# Reworking a nanobody against a bacterial methyltransferase

The nanobody covers a largely helical surface near the N terminus of a bacterial class I SAM-dependent methyltransferase, along with neighbouring loops and part of a strand. The patch mixes exposed hydrophobic side chains with several arginines. All structures and outcomes here come from computation, with nothing measured at the bench.

Target sequence: MRDYYAQRAAYSDRFYLVPERQRDLRTMEAWLPSMFAARRVLEVACGTGWWTPHGASLAREWLATDLSPGTIEVARRKQMPPCVRFETVDAYTLAELGDRRFDGAFAGCWWSHVPLGRLAGWLDALHAQLEPGARVVMLDNSYVPSSRTPSNTPINRRDADGNTYQRRSLDDGSVHEVLKNFPTCEQAFSMLGERAVERQWIQHEHYWILSYRLM

Starting nanobody: QVQLVESGGGMVQPGGSLRLSCAASGFTFSFYVMAWVRRAPGKGPEWVSTIGPSSFFKYYADSVKGRFTISRDNAKNTLYLQMNSLKPEDTALYYCARIDYTVDDDGLTEKSYWGQGTQVTVSS

Structure prediction before any mutation:
């Protein structure tokens, strides 16, 4: 007998279904909407749209972007607030956005996948798309060693630049190596520059949140 | 100890309604994906519906979509299935299931835990 339901969550979404993360997730989901109330928001690398409805619920407009049209199609099938629109956009350059400007920005579970050598360039591109006073929120995984909880895969390798990697097994049995970095508050703040004011770091057991205004 | 106790089954005429309940204990109910699975006489299990830990997502088998509604009350540790417009083919033993997602050194795994079931019989 198969014990699975007929529609399974996308692989990346299943990490949000781990019981040990639920307390953090409920707190973060309750916190996030007020950060973007009545704003025009750019979401970078929205993936399958897990955070999109939570960020967008009070927003005036929400543009969720990802490089993968197939991943966006998964997100479109979810129930979304009417203010949500999707576009295919390269997260590193944001070039498809042209001269459009936003007064809010969100990136969920993206920072950790950016190679350390590309962080400054990515942040510069993001900030160039924002109006003075924009609210920026980022969130991502905290590293919790597997010996203390079953909610994380262990770091399997580190490269010469300091990037860390994890091994991932997919449904078809294939094994992949995924770049996944775990910054500290000090490391993240050092990347933001002088325009980033009202900086806040909120540390949960399994996640961190970075919030600031860009002047 | 995980316990899932279904109730609310019974005999009903075609077109009728029933509301199933599942009382959960021995775990933090609000942390888990929950589901309903049914087993008709002489048949293997059939998935009916799934609900996420916070009720944010809900899914239904095509055979019940539009007629059944899954819900949960996390304050009461209870899962529900409202069944409307019942048909004879809905006759089955209905199980409440908890779905576990865990991460280990080899990645993500999924397991399920089931209750004892409650009988639903739709006949004139």

Numbering runs sequentially along each chain and follows no antibody scheme. Each mutant is built from the best design so far, the incumbent, and compared with it.

## The CDRs and the helical face

The first mutant is Y to K at position 32, in CDR1. Predicted affinity stands far below the incumbent's. The lysine still meets target P19, as the tyrosine does, but the binder shifts. Its F57 reaches target P53, while its W47 and T50 leave target Y5 and its L108 leaves target F15. An aromatic ring probably makes a firmer seat for the proline than a flexible, charged chain.

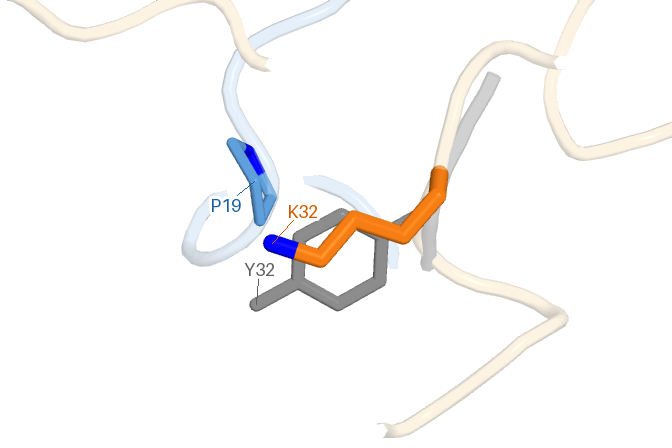
Y to K at position 32 beside target P19, with the old side chain gray, the new one orange and the target blue. Here and below, any dashes link polar atoms that lie close in one sampled model; the text follows the consensus of the predictions, so the two can differ.

Next come F to Y at position 31 in CDR1, and Y to W at 101 and E to W at 110 in CDR3. With these, the nanobody is expected to bind far worse. In the incumbent, F31 lies against target P19, Q22 and R23, Y101 covers target R14, L17 and V18, and E110 only grazes target D3. The mutant cannot be placed reliably. All three side chains grow, so crowding is plausible, but none can be singled out.

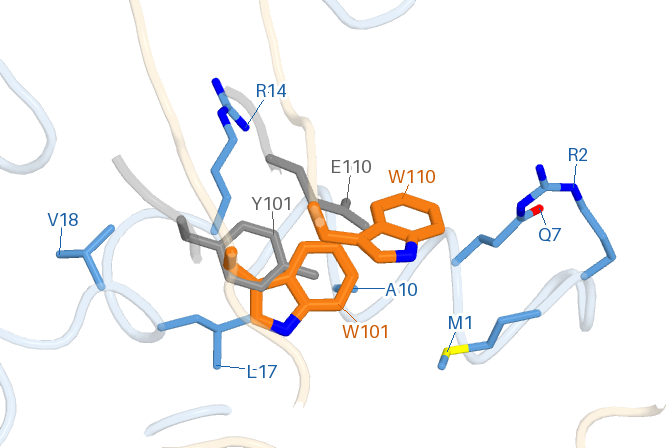
Y to W at position 101 and E to W at 110, with target residues including M1, R2, R14, L17 and V18.

In CDR2, S to D at position 54, F to S at 56 and F to I at 57 go in together. The computed outcome is strongly negative for binding. Originally S54 touches target R26, F56 rests on target P53 and H54, and F57 on target L17 and W50. No dependable pose emerges afterwards. The cost could come from removing two rings, from the new charge at 54, or both.

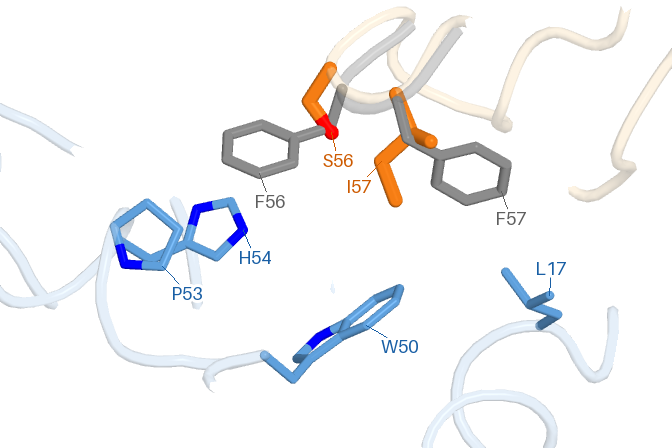
F to I at position 57 and F to S at 56, overlaid on the earlier pose near target L17, W50, P53 and H54.

After F to Y at position 31, Y to L at 101 and L to N at 108, predicted binding deteriorates sharply. The incumbent's Y101 and L108 together cover target R14, F15, L17 and V18. Removing one ring and making its neighbour polar may weaken that cover, although the model offers no trustworthy arrangement in which to check.

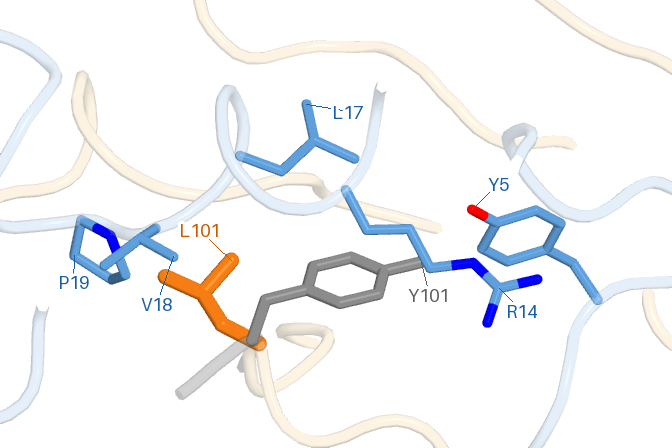
Y to L at position 101, superimposed on the earlier pose with target Y5, R14, L17, V18 and P19.

With Y to E at position 59, in CDR2, binding is predicted to be comparable. The tyrosine has no lasting partner, and the glutamate just brushes target Q7 and R8. Binder L108 picks up target Y11 while binder T50 loses target Y5. The position looks peripheral, and the substitution is not kept.

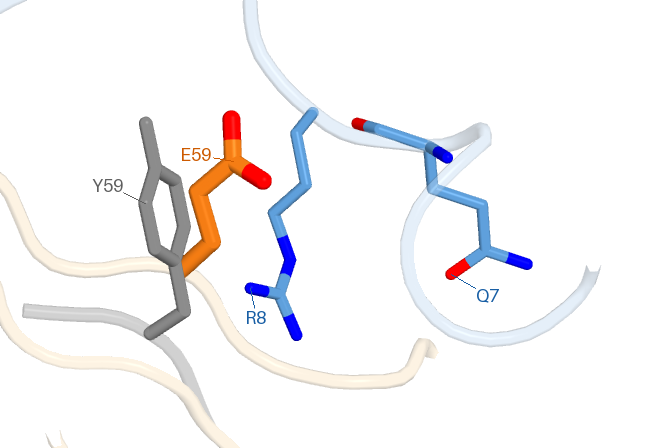
Y to E at position 59, near target Q7 and R8.

## CDR1 and CDR3 around target residues 14 to 23

Take F to D at position 31, V to E at 103 and L to V at 108. Modelled affinity falls below the incumbent's. D31 keeps target P19 and Q22 but lacks the ring's contact with R23. E103 retains the valine's neighbours, target F15, S151 and N152, and adds contact with P150, a salt bridge to R21 and hydrogen bonds to N152 and T153. V108 adds target V18. Elsewhere, binder T50 leaves target Y5, and binder D106 loses its hydrogen bond to target S169. The losses apparently outweigh the gains, but this mutant cannot separate them.

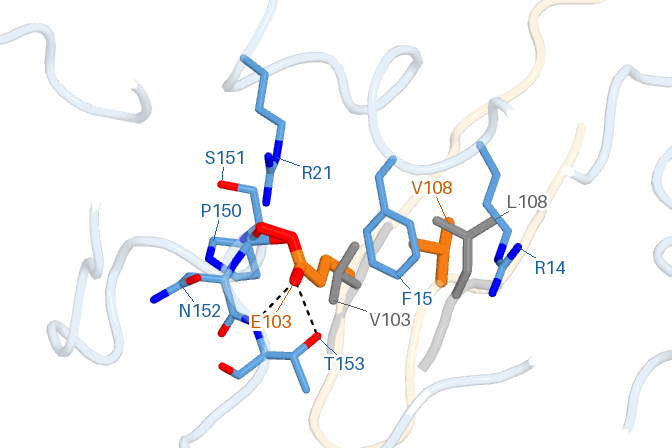
V to E at position 103 and L to V at 108, with target R14, F15, R21 and P150 through T153.

When F to V at position 31, F to L at 56 and D to M at 105 are modelled, the complex is greatly destabilized. V31 no longer reaches target R23, while L56 keeps target P53 and H54, and M105 keeps target P154. Smaller side chains in place of the rings may bury less surface, but the contacts hardly explain so large a drop.

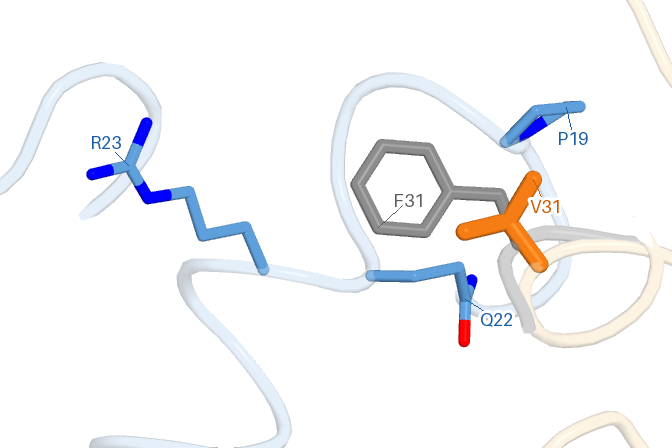
F to V at position 31, with target P19, Q22 and R23.

Predicted affinity after Y to T at position 32 stands far below the incumbent's. Threonine loses the tyrosine's hold on target P19. Binder W47 and Y59 gain target A9, and binder T50 leaves target Y5. Since neither lysine nor threonine can stand in here, the ring's broad face is probably what matters.

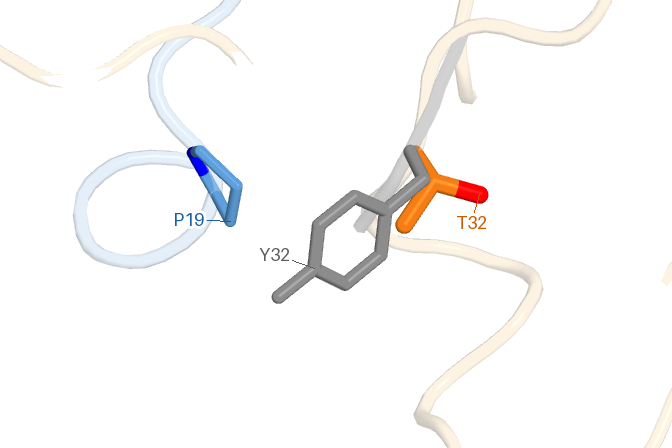
Y to T at position 32, next to target P19.

Given F to M at position 31, the nanobody is expected to bind about equally well. Methionine preserves the contacts with target P19, Q22 and R23, with only minor rearrangements elsewhere. This suggests that a long hydrophobic side chain is enough here, aromatic or not. The starting design remains the incumbent.

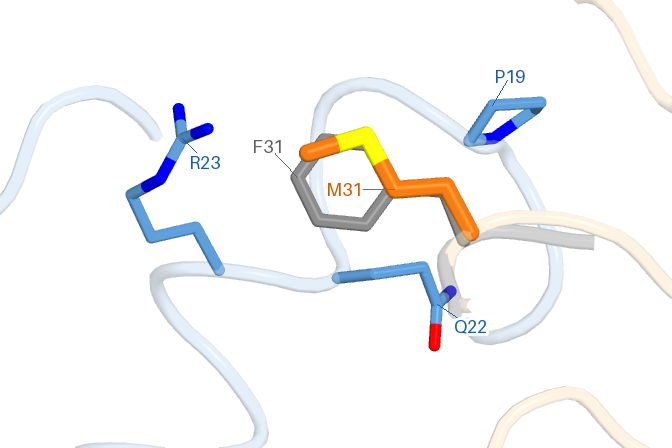
F to M at position 31, alongside target P19, Q22 and R23.

For V to E at position 103 alone, the computed outcome is positive for binding. Valine simply rests against target F15, S151 and N152. Glutamate keeps F15 and N152, forms a salt bridge with target R21, and hydrogen bonds to both the backbone and side chain of target T153. Nearby, binder D104 gains a hydrogen bond to T153, and binder D106 pairs with target R167 and bonds backbone to backbone with target S169.

A positive charge beside hydrogen bond donors is a natural home for a carboxylate, and filling it may settle the whole loop. This mutant becomes the incumbent. It also suggests that the earlier triple containing E103 is held back by its other substitutions.

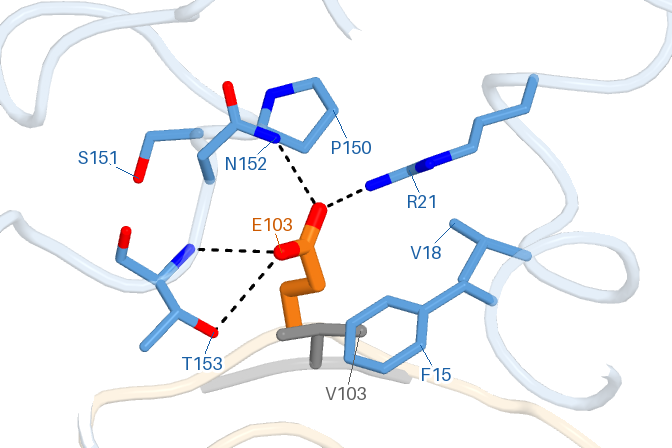
V to E at position 103, among target F15, V18, R21 and P150 through T153.

After G to T at position 52, D to R at 100 and L to V at 108, predicted binding improves. Neither G52 nor D100 has a steady partner. Now T52 grazes target L17, and R100 lies on target P19 and forms a salt bridge with target E20. V108 keeps target R14 and F15 and adds V18, while binder F57 gains target P53. This mutant does not show which substitution is responsible, and all three are carried forward.

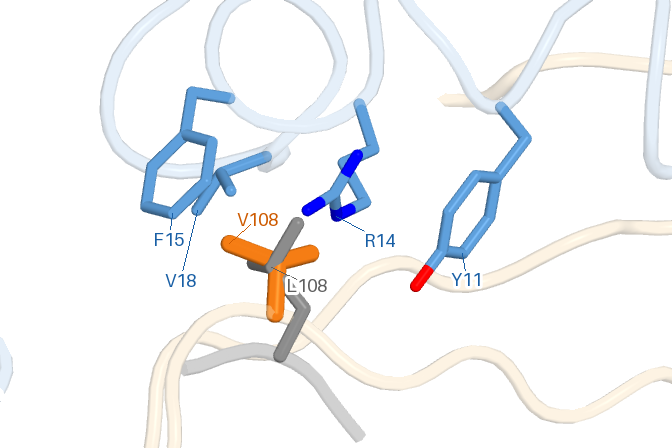
L to V at position 108, with target Y11, R14, F15 and V18.

## CDR2 and the surface around target R26

With S to Y at position 54, E to D at 103 and D to Y at 105, binding is expected to be far poorer. In the incumbent, S54 sits against target R26, E103 links target R21 and T153, and D105 only skims the surface. The mutant has no convincing pose. Aspartate may be too short to bridge the same partners, and tyrosine too bulky for position 54, but neither effect is isolated.

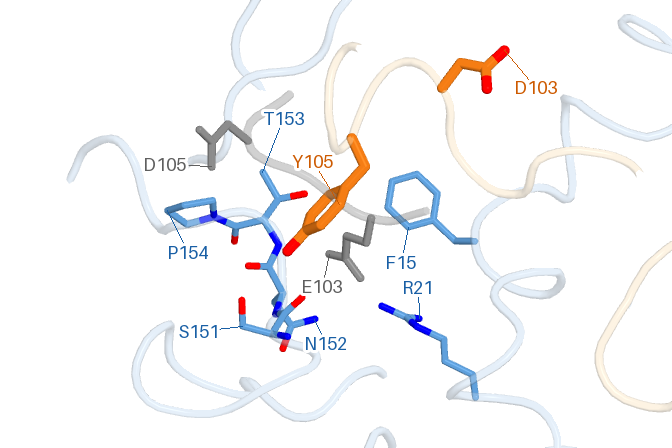
E to D at position 103 and D to Y at 105, placed on the earlier pose with target F15, R21 and S151 through P154.

Modelling S to E at position 54 strongly destabilizes the complex. Despite its complementary charge, glutamate loses the serine's contact with target R26. The binder shifts, its F56 and F57 both leave target P53, and its Y101 leaves target V18. The longer side chain may simply not fit.

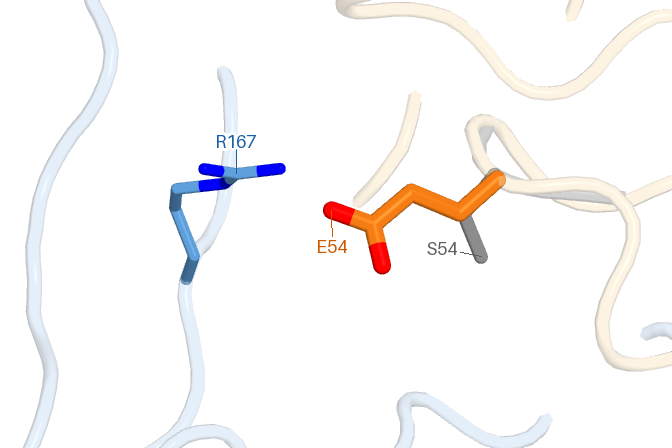
S to E at position 54, with the old binder laid onto the new pose and target R167 drawn.

After F to V at position 56, F to Y at 57 and E to V at 110, predicted affinity stands about level with the incumbent's. V56 keeps target H54 but gives up target P53. Y57 preserves the ring's contacts with target W50, P53 and K78 and adds hydrogen bonds to the backbone of target G49 and W50. V110 settles on target Y11, while binder G107 loses a hydrogen bond to target T153. Gains and losses may cancel, and the incumbent stays.

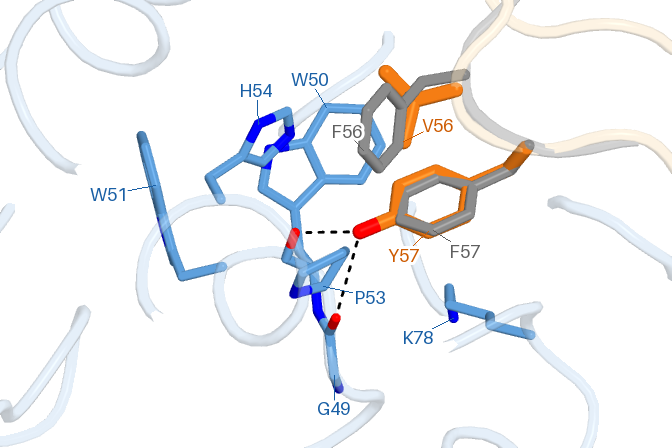
F to Y at position 57 and F to V at 56, with target G49, W50, P53, H54 and K78.

With S to Q at position 54, the nanobody is predicted to bind far worse. Glutamine still touches target R26, but binder P53 loses target Q22, binder F57 loses target P53, and binder E103 packs less closely against target T153. Since a neutral side chain also does badly, size seems a likelier problem than charge.

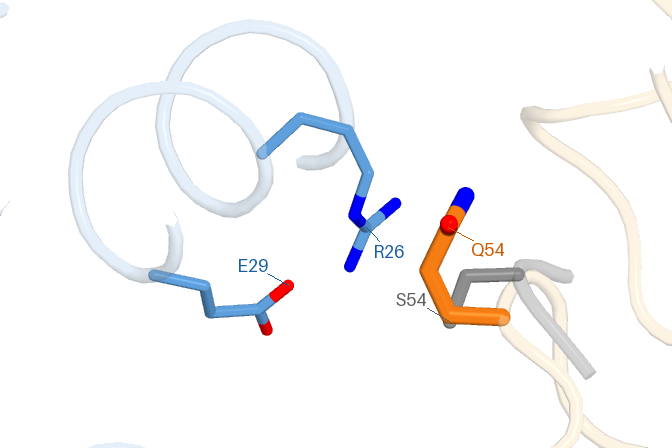
S to Q at position 54, near target R26 and E29.

## The side chains over target P19

For F to D at position 31 alone, the computed outcome is strongly negative for binding. Aspartate keeps target P19 and Q22, but the pose moves. Binder Y101 loses target V18, and binder E103 loses target N152 and its hydrogen bond to the T153 backbone. A short, charged group is probably a poor replacement for this hydrophobic support.

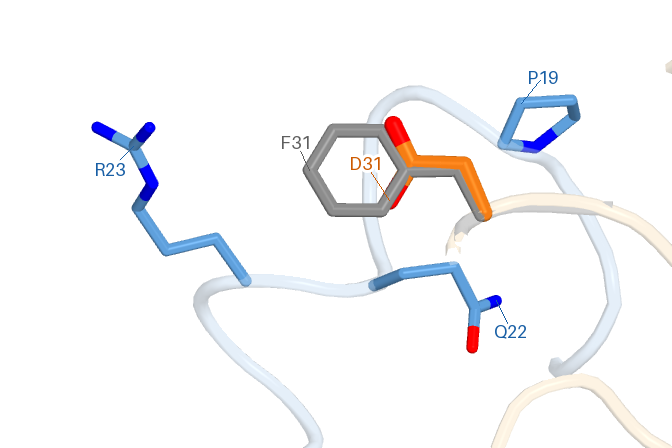
F to D at position 31, with target P19, Q22 and R23.

After R to H at position 100, predicted binding remains comparable. Histidine stays on target P19 but drops the salt bridge to target E20, which suggests that the bridge adds little. Arginine is retained.

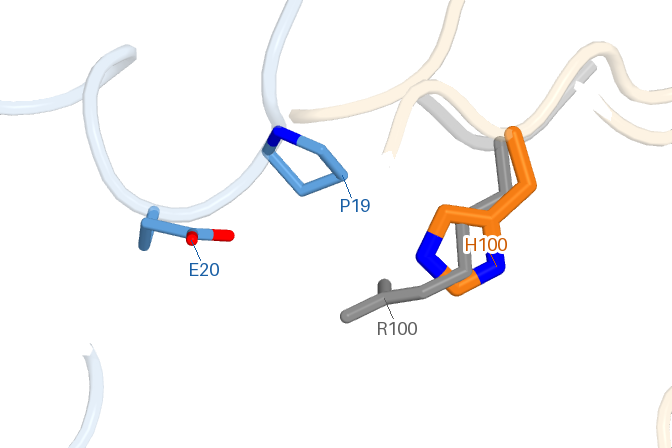
R to H at position 100, beside target P19 and E20.

With R to G at position 100, binding is again expected to be comparable, and the incumbent stays. Glycine gives up both target P19 and E20, while binder E103 gains a hydrogen bond to target N152. The earlier triple's gain therefore probably owes more to T52, V108 or the removal of D100 than to the arginine itself.

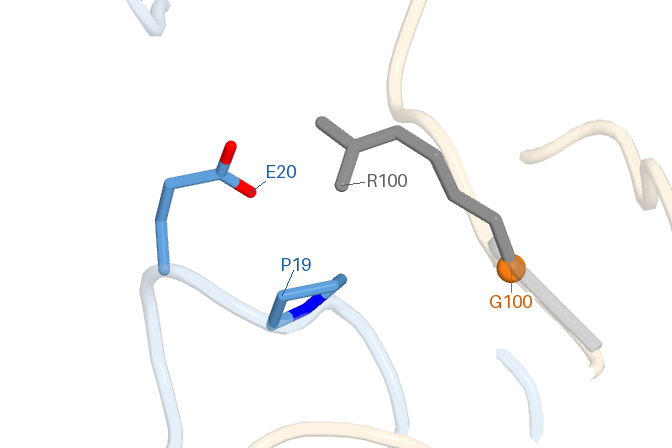
R to G at position 100, with target P19 and E20.

## The interface as a whole

The best design carries G to T at position 52, D to R at 100, V to E at 103 and L to V at 108. It has a confidently modelled interface and is predicted to bind far better than the start.

Final nanobody: QVQLVESGGGMVQPGGSLRLSCAASGFTFSFYVMAWVRRAPGKGPEWVSTITPSSFFKYYADSVKGRFTISRDNAKNTLYLQMNSLKPEDTALYYCARIRYTEDDDGVTEKSYWGQGTQVTVSS

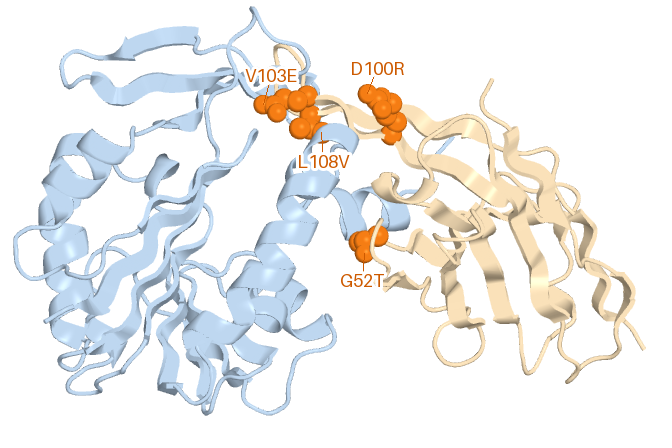
The final complex, with the target pale blue, the binder pale orange and the substituted side chains as orange spheres.

The predictions favor glutamate at binder position 103, reaching target R21 and T153. Over target P19, they favor a large hydrophobic side chain at 31, either phenylalanine or methionine, and tyrosine at 32. Position 54 does best with its small serine. Rings at 57 and 101 and a hydrophobic residue at 108 also look worth keeping, though these are only tested in combinations. Positions 59 and 100 appear tolerant. The substitutions to avoid are those that enlarge 54, remove the ring at 32, or put a short, charged side chain at 31.